Reading an Interface: A Nanobody Against the Flagella Synthesis Protein FlgN

The target is the flagella synthesis protein FlgN from Lactobacillaceae, possibly one domain of it. The binder is a nanobody of 120 residues. Both chains are numbered sequentially from their first residue. All structures and outcomes here are computed: each change in binding is a prediction, and no one has measured it.

Target sequence: MNEKTFQVKLRQFIRLLKQEQKFLIADDGAALTELVPKKADFVPLFDQYAGDIGQTTRELIQEIQELQETNLLLTQQALAYQQKIMETIQKSLAKQEVPYGKAAKQVQSAEHAEIPAAIVDQSF

Starting binder sequence: EVQLVESGGGLVQPGGSLRLSCTTSTSISSIILMGWYRQAPGKQRELVASISRSGSTKYADSMKGRFTISRDNARNTVFLEMNNLTTEDTAVYYCNALLLNPRLKLYEYWGQGTQVTVSS

In silico complex, binder last:
Amino acid sequence: MNEKTFQVKLRQFIRLLKQEQKFLIADDGAALTELVPKKADFVPLFDQYAGDIGQTTRELIQEIQELQETNLLLTQQALAYQQKIMETIQKSLAKQEVPYGKAAKQVQSAEHAEIPAAIVDQSF
Amino acid sequence: EVQLVESGGGLVQPGGSLRLSCTTSTSISSIILMGWYRQAPGKQRELVASISRSGSTKYADSMKGRFTISRDNARNTVFLEMNNLTTEDTAVYYCNALLLNPRLKLYEYWGQGTQVTVSS
Repeated sequence: MNEKTFQVKLRQFIRLLKQEQKFLIADDGAALTELVPKKADFVPLFDQYAGDIGQTTRELIQEIQELQETNLLLTQQALAYQQKIMETIQKSLAKQEVPYGKAAKQVQSAEHAEIPAAIVDQSF
Repeated sequence: EVQLVESGGGLVQPGGSLRLSCTTSTSISSIILMGWYRQAPGKQRELVASISRSGSTKYADSMKGRFTISRDNARNTVFLEMNNLTTEDTAVYYCNALLLNPRLKLYEYWGQGTQVTVSS
């Protein structure tokens, strides 16, 4: 694989990370789960490259690092939000104030929209 | 933080040989690409040789089979064997590594460089 082909692969990975960011913002856990194997498929491709790291390639790697840092922050915020919801429900159950219906659906939706463990592992 | 430590540079006569070593502070298995670059005075830094985690190698055309890159995973070390050296090989040689950690984060690291001088 030459450097230009490697840059194409890096740009494809950037697109996946941008999609990941979009799905994290949208709280779309199903879409995040589908991204996991697509991201993992890039590992053997990156292992095939032996060659120069020119300025353009270095800039692409820096963009990947920035996206990964942003997506890590979004993942941590989503996990913290889920934990806050669970604590609120525990306090409401202890006071027997849990509203049936809407509150249960909101908690269910947040739990189902939570970040899959495999995505969390990739972000950290 | 990953550190790269070069060794094996020095003064050698034309036609001589040197072996450069680059030892990493982390497991070399996390390093997807390891390479040697050189920079002569007044010239741009240029690739000499690189080796991927899968064992694929790349050499600059000017090396013409005189240089061999290899990796020793047990020692966390990459070697550059340089044979039939000429005065045109005089430069500072830098080790470079591209890491992909298990979380798919990419990092690039450089060594501080080791001087190779080919002179009679």

How does the starting design sit? In the model, one half grips the target's loop at Asp47 to Ile53. Binder Leu33 rests on Tyr49, Ala50 and Ile53, Leu47 and Lys58 cover the same loop, and Tyr37 hydrogen-bonds to Asp52. Ser50, Ser52 and Ser54 hydrogen-bond to the loop's backbone, while Arg53 forms a salt bridge with Asp47. The other half is the long CDR3, which lies along the target's helices. Leu98, Leu100, Leu104 and Leu106 meet Ile61, Val43, Lys39 and Ile64, Glu108 pairs with Arg58, and Arg103 and Lys105 reach the target's tail near Phe124. This design is the first running best.

Problem 1. Binder Ser52 hydrogen-bonds to the backbone of target Asp47, and Thr57 just grazes Ala50. Is this binder a worse binder after S52G + T57D than the running best is?

Solution. Yes, it is predicted to bind worse, so the running best stands. The model finds no reliable placement for either new residue. One likely factor is that Gly52 has no side chain with which to make any contact of its own.

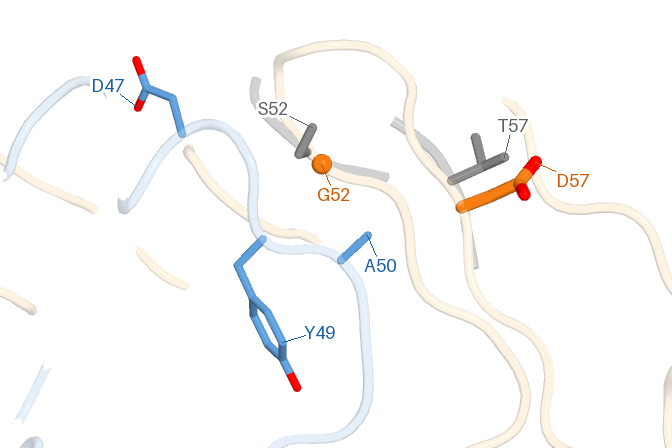
Close-up of S52G + T57D, with the old side chains gray, the new ones orange and the target's Asp47, Tyr49 and Ala50 blue. Only one of the repeated predictions is pictured each time, with dashes for its possible hydrogen bonds; the description keeps to bonds found in a majority of the models.

Problem 2. Two salt bridges are in play: binder Arg53 with target Asp47, and binder Glu108 with target Arg58, which it also packs against. Should I expect R53H + E108M to leave binding to the target intact, or change it?

Solution. Change it, for the worse, according to the prediction. The running best is kept, and the new side chains have no dependable modelled position. Met carries no charge and His is mostly neutral at ordinary pH, so both charge pairs probably suffer.

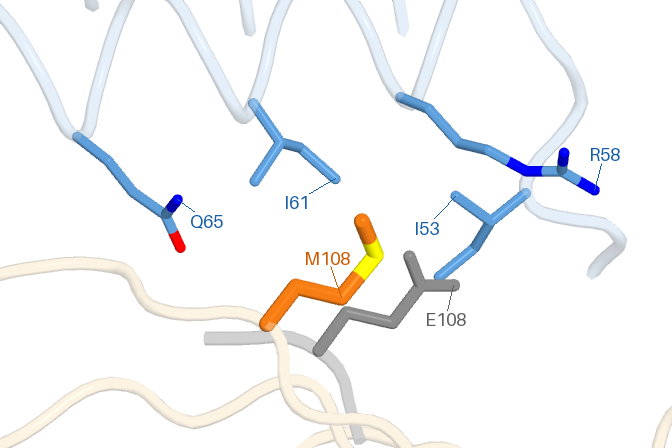
Close-up of E108M, with the target's Ile53, Arg58, Ile61 and Gln65.

Problem 3. Arg53 and Glu108 hold the same salt bridges as before. Arg103 hydrogen-bonds to the backbone of target Asp121 and lies against Asp121, Gln122 and Phe124. Does R53N + R103G + E108D make this binder a weaker binder of the target?

Solution. Yes, weaker, by prediction, and the running best is unchanged. No trustworthy contacts can be read for the three replacements. Asn53 has no charge to offer Asp47, which may account for part of the loss, but the trial cannot divide the blame.

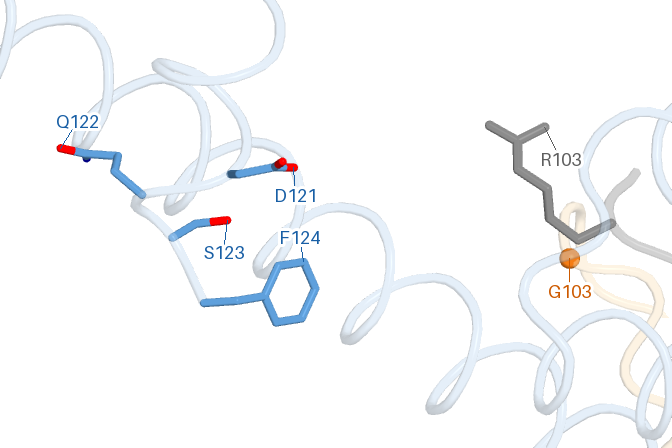
Close-up of R103G, with the target's Asp121, Gln122, Ser123 and Phe124.

Problem 4. Binder Leu100 packs against target Val43. Leu106 packs against Ile64, and its backbone hydrogen-bonds to Gln65. Tyr107 only brushes Gln65. After L100M + L106K + Y107D, does the binder bind the target more or less avidly?

Solution. Less avidly, it seems from the prediction, and the running best stays. The model cannot place the new residues with confidence. Lys106 would bring a charge to a spot where an oily side chain met Ile64, a plausible source of trouble.

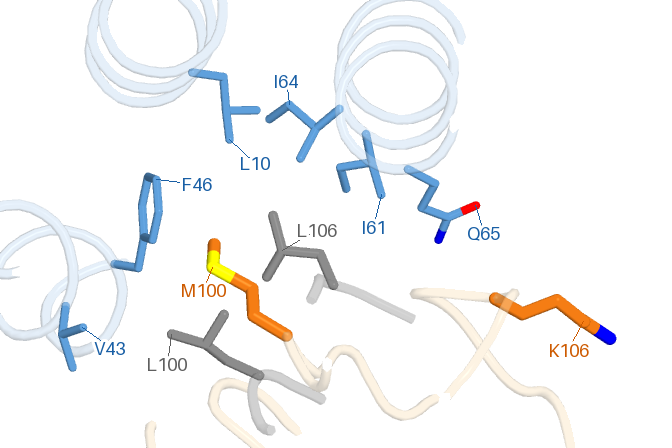
Close-up of L100M + L106K, laid onto the earlier design's pose, with the target's Leu10, Val43, Phe46, Ile61, Ile64 and Gln65.

Problem 5. Binder Ser50 hydrogen-bonds to the backbone of target Gly51, and Tyr107 makes its slight contact with Gln65. True or false: S50Y + Y107W makes the binder a weaker binder of the target.

Solution. True, it is predicted to become weaker, and neither substitution is kept. Where the new side chains would settle remains uncertain. Tyr is much bulkier than Ser, so position 50 may simply lack the room.

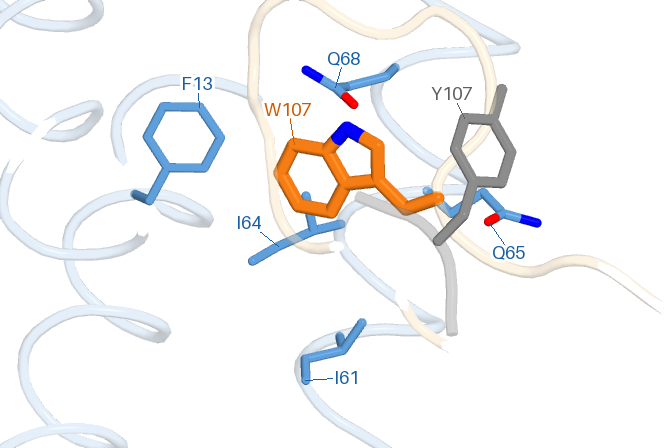
Close-up of Y107W, with the target's Phe13, Ile61, Ile64, Gln65 and Gln68.

Problem 6. Arg53 still pairs with target Asp47, and binder Lys105 lies against Gln68 and Phe124. Does R53L + K105W give this binder better affinity for the target than the running best has?

Solution. No, poorer predicted affinity, and the running best carries on. The modelled contacts of both newcomers are too unsure to use. Leu53 cannot form a salt bridge, which probably costs something; the share due to Trp105 is unknown.

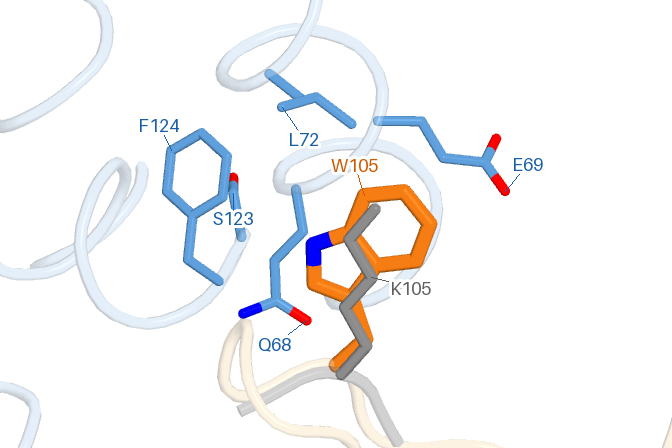
Close-up of K105W, with the target's Gln68, Glu69, Leu72, Ser123 and Phe124.

Problem 7. Ser52 bonds to the backbone of target Asp47, Arg53 pairs with that residue's charge, and Leu106 packs against Ile64 while its backbone bonds to Gln65. Is this binder a worse binder after S52N + R53L + L106V than the running best is?

Solution. Yes, it binds worse in the prediction, and the running best holds. The model commits to no position for the three. Val is smaller than Leu, so it may fill the space at Ile64 less well, and Leu53 again lacks a charge.

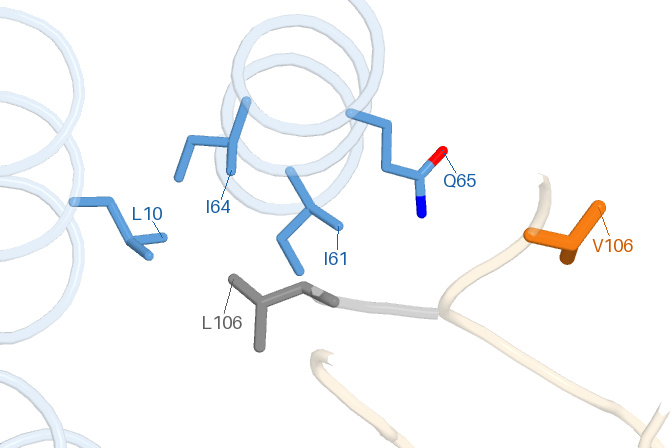
Close-up of L106V, laid onto the earlier design's pose, with the target's Leu10, Ile61, Ile64 and Gln65.

Problem 8. Thr57 grazes target Ala50, Lys58 packs on Ala50 and Gly51, and Glu108 holds its salt bridge with Arg58. Should I expect T57V + K58Y + E108Q to leave binding to the target intact, or change it?

Solution. Change it, for the worse, the prediction says, so nothing is carried forward. The new contacts cannot be resolved. Gln is close to Glu in size but has no charge, so the likely loss at 108 is the pairing with Arg58.

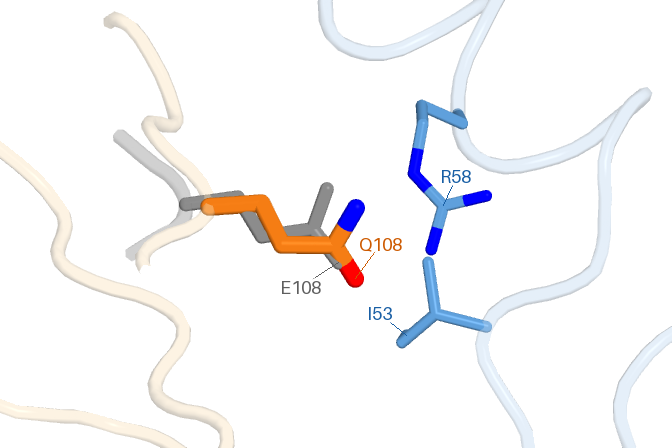
Close-up of E108Q, laid onto the earlier design's pose, with the target's Ile53 and Arg58.

Problem 9. Leu100 packs on target Val43. Leu104 packs on Lys39 and Val43, and its backbone hydrogen-bonds to Gln68. Does L100N + L104I make this binder a weaker binder of the target?

Solution. Yes, weaker, as modelled, and the running best remains. Neither new side chain has a clear resting place. Asn is polar and a poor match for oily Val43, which may matter more than the gentle change from Leu to Ile, though the trial does not separate them.

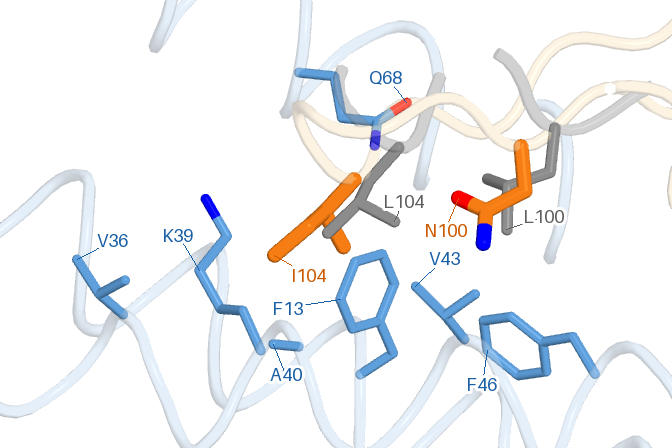
Close-up of L100N + L104I, with the target's Phe13, Val36, Lys39, Ala40, Val43, Phe46 and Gln68.

Problem 10. Ser50 bonds to the backbone of target Gly51, and Leu106 packs on Ile64 with a backbone bond to Gln65. After S50L + L106Y, does the binder bind the target more or less avidly?

Solution. Less avidly, it seems from the computation, and the running best is retained. The model gives no firm contacts for either residue. Leu50 has no polar group in its side chain, so the hydrogen bond to Gly51 cannot be replaced like for like.

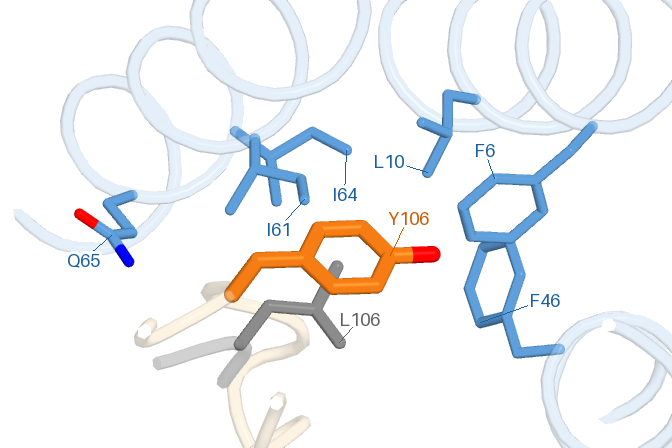
Close-up of L106Y, laid onto the earlier design's pose, with the target's Phe6, Leu10, Phe46, Ile61, Ile64 and Gln65.

Problem 11. Binder Ser30 has no lasting contact with the target. Leu33 packs on Tyr49, Ala50 and Ile53, and Ser54 hydrogen-bonds to the backbone of Asp47. True or false: S30R + L33F + S54D makes the binder a weaker binder of the target.

Solution. True, it is expected to become weaker, and the running best is untouched. The three new side chains cannot be placed reliably. Phe is larger than Leu and may fit poorly against the loop, but any of the three could be responsible.

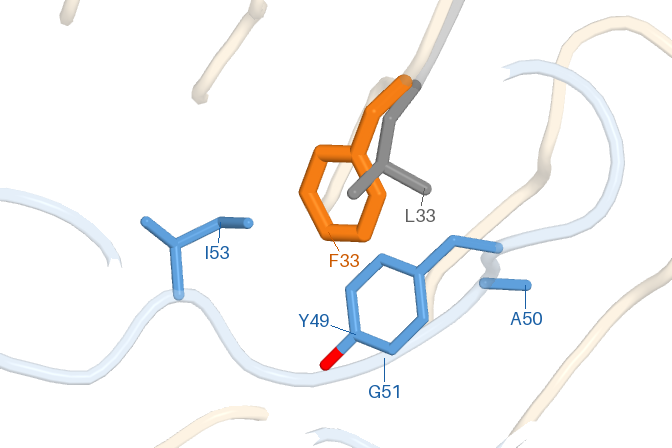
Close-up of L33F, laid onto the earlier design's pose, with the target's Tyr49, Ala50, Gly51 and Ile53.

Problem 12. Arg103 bonds to the backbone of target Asp121 and packs on Asp121, Gln122 and Phe124, while Lys105 packs on Gln68 and Phe124. Does R103K + K105Y give this binder better affinity for the target than the running best has?

Solution. Yes, better predicted affinity, and both substitutions enter the running best. Lys103 keeps the bond to Asp121 and the packing on Asp121 and Phe124. Tyr105 packs on Gln68, Leu72 and Gln122. The backbone of Leu106 gains a bond to Gln68, while Leu104 loses Val43. The broad aromatic face of Tyr105 may help, though the pair was tried only together.

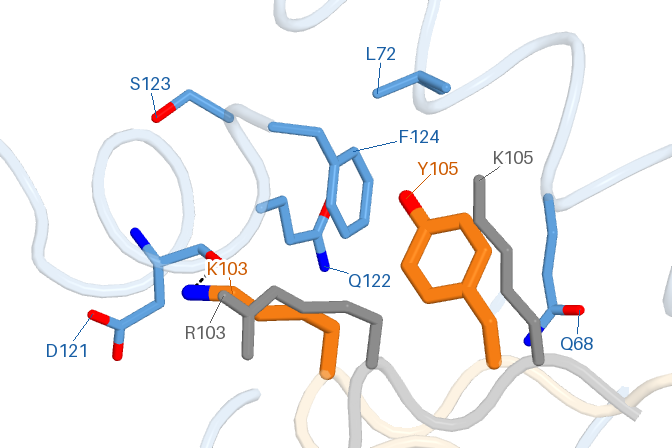
Close-up of R103K + K105Y, with the target's Gln68, Leu72, Asp121, Gln122, Ser123 and Phe124.

Problem 13. Ser52 still bonds to the backbone of target Asp47, and binder Pro102 has no steady contact. Is this binder a worse binder after S52A + P102E than the running best is?

Solution. No, it is predicted to bind better, and both substitutions are carried forward. Ala52 gives up the hydrogen bond and packs on target Ala50, a small oily contact that may repay the loss. Leu98 also gains Ile53. Glu102 touches nothing steadily, so the contacts do not show what it contributes.

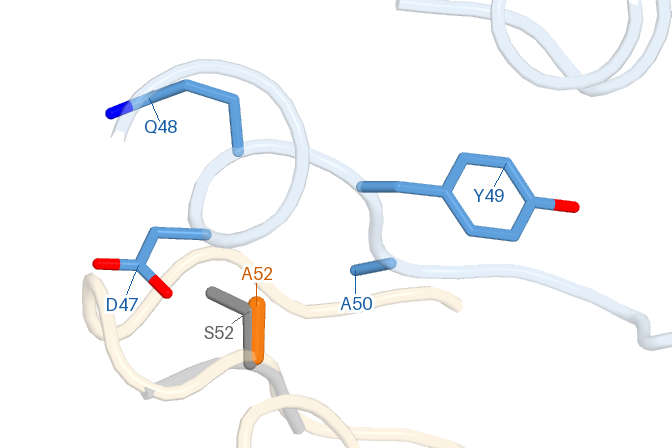
Close-up of S52A, with the target's Asp47, Gln48, Tyr49 and Ala50.

Problem 14. Ser54 bonds to the backbone of target Asp47. In the running best, Lys103 no longer has a steady contact, and Tyr105 packs on Gln68 and Leu72. Should I expect S54D + K103R + Y105S to leave binding to the target intact, or change it?

Solution. Change it, for the better, by prediction, and all three join the running best. Asp54 packs on Asp47 and Gln48 and shares a backbone-to-backbone bond with Asp47. Arg103 packs on Leu72, its backbone bonded to Gln68, while Ser105 makes only faint contacts. Ala52 gains Gln48, Leu100 gains Phe46 and Leu104 gains Phe13, but Leu106 loses Ile64 and its bond to Gln68. The added oily packing on the two Phe residues may outweigh what Tyr105 gave.

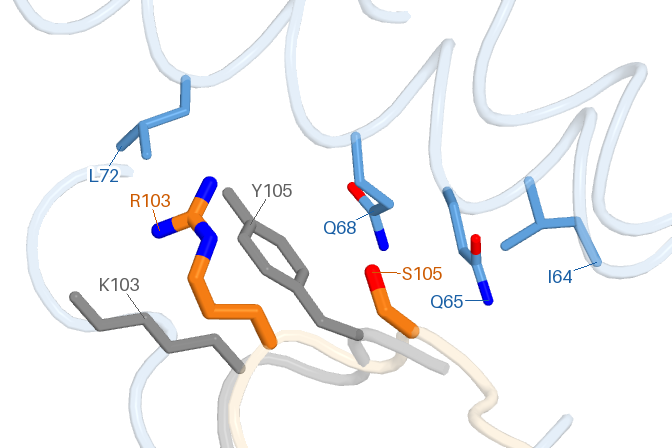
Close-up of K103R + Y105S, with the target's Ile64, Gln65, Gln68 and Leu72.

Problem 15. Leu100 now packs on target Val43 and Phe46. Leu104 packs on Phe13, Lys39 and Val43, with a backbone bond to Gln68, and Leu106 packs on Ile61, with a backbone bond to Gln65. Does L100V + L104W + L106F make this binder a weaker binder of the target?

Solution. Yes, much weaker in the prediction, and the running best stays. No credible placement emerges for the new trio. All three remain oily, so size is the likelier problem: one side chain shrinks and two grow where three Leu residues were packed.

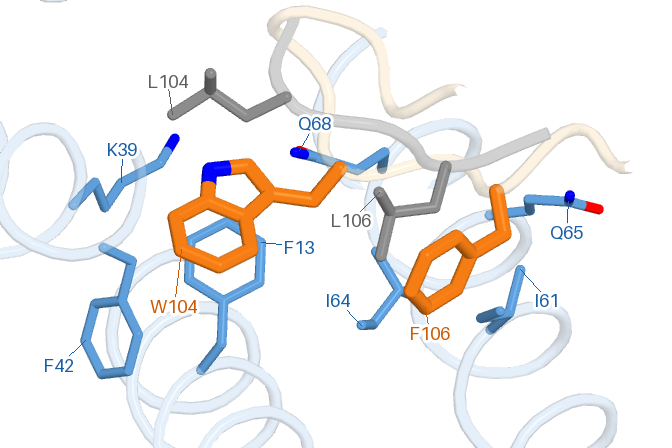
Close-up of L104W + L106F, laid onto the earlier design's pose, with the target's Phe13, Lys39, Phe42, Ile61, Ile64, Gln65 and Gln68.

Problem 16. Ser56 lightly touches target Gln48 and Ala50. Glu108 packs on Ile53 and Arg58 and keeps its salt bridge with Arg58. After S56T + E108L, does the binder bind the target more or less avidly?

Solution. Less avidly, it seems from the model, and neither substitution is kept. Thr56 packs on Ala50, and Leu108 still covers Ile53 and Arg58 but, having no charge, cannot keep the salt bridge. That is the likeliest cost. Packing also disappears between Ala52 and Gln48, and between both Arg53 and Asp54 and target Asp47.

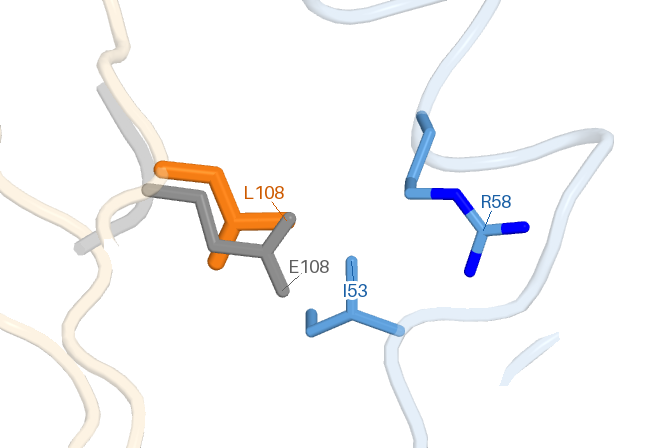
Close-up of E108L, with the target's Ile53 and Arg58.

Problem 17. Glu102 has no steady contact, and Ser105 only skims target Ile64, Gln65 and Gln68. True or false: E102G + S105L makes the binder a weaker binder of the target.

Solution. True, it is predicted to become far weaker, and the running best is kept. The model settles on no position for Gly102 or Leu105. Since the old side chains did so little at the interface, the contacts do not explain so large a fall.

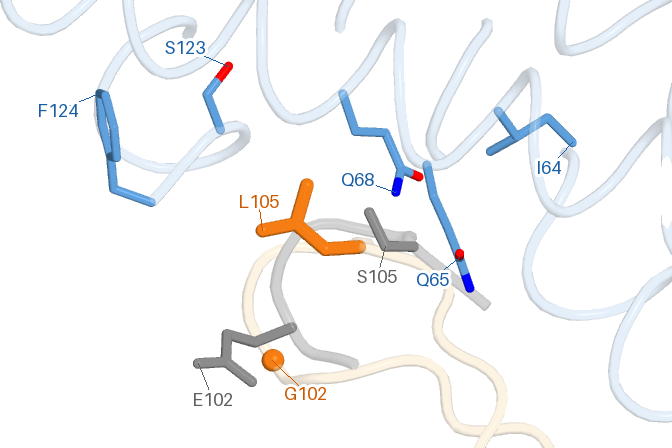
Close-up of E102G + S105L, with the target's Ile64, Gln65, Gln68, Ser123 and Phe124.

Problem 18. Ser29 and Leu99 have no steady contact with the target, and Ser56 touches Gln48 and Ala50 lightly. Does S29F + S56T + L99V give this binder better affinity for the target than the running best has?

Solution. No, about equal predicted affinity, and the running best stays as it is. Phe29 and Val99 still touch nothing steadily. Thr56 packs on Ala50 and Ala52 gains Tyr49, while Glu108 loses its packing on Arg58. These small changes may cancel out.

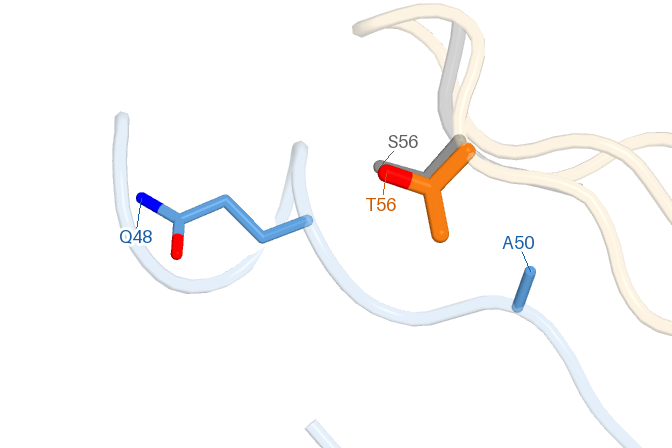
Close-up of S56T, with the target's Gln48 and Ala50.

The overall best is therefore the design that emerged from trial 14. It differs from the start by S52A + S54D + P102E + K105S, with position 103 back at Arg, and it is predicted to bind far better than the start. Whether it binds in reality is unknown.

Final binder sequence: EVQLVESGGGLVQPGGSLRLSCTTSTSISSIILMGWYRQAPGKQRELVASIARDGSTKYADSMKGRFTISRDNARNTVFLEMNNLTTEDTAVYYCNALLLNERLSLYEYWGQGTQVTVSS

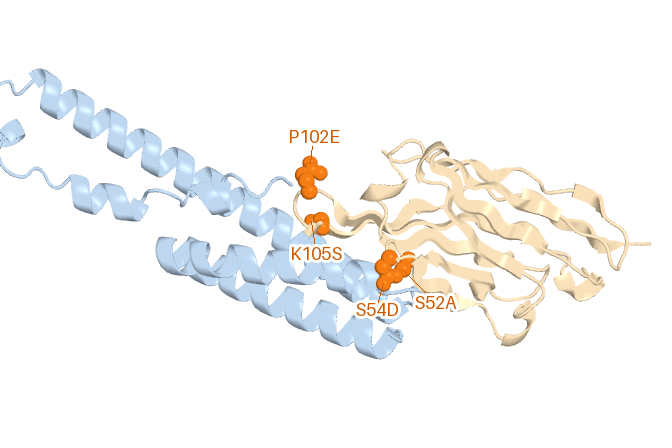
The whole final complex, with the target pale blue, the binder pale orange and the side chains that differ from the start shown as orange spheres.

What, then, does this target want from a binder? The predictions favor opposite charges at two points. Position 53 wants Arg facing target Asp47: His, Asn and Leu all came with losses. Position 108 wants Glu facing Arg58: Met, Gln and Leu lack the charge, Asp is shorter, and every trial containing one of them did worse.

Between these points, the predictions favor Leu at 100, 104 and 106, set against the oily parts of the target's helices, including Phe13, Val43, Phe46 and Ile61. Smaller, larger, polar and charged replacements all appeared in losing trials, though always in company, so no single one is proven harmful.

Against the loop, small residues look best at 50 and 52. Ser50 keeps its bond to Gly51, and Tyr and Leu there came with losses. At 52, Ala came with a gain, Gly and Asn with losses. Asp54 belongs to the best design but also appeared in a losing trial, so its value depends on context or on its partners. Leu33 and Lys58 are best left alone, on the evidence of one mixed trial each. Tyr37 and Leu47 hold contacts throughout but were never varied.

Position 105 is the more forgiving one: Lys, Tyr and Ser each served in a running best, while Trp and Leu came with losses. At 103, Arg and Lys both served, and Gly appeared only in a losing trial. The predictions advise against giving up either salt bridge, resizing the packed Leu residues, or putting bulk at position 50.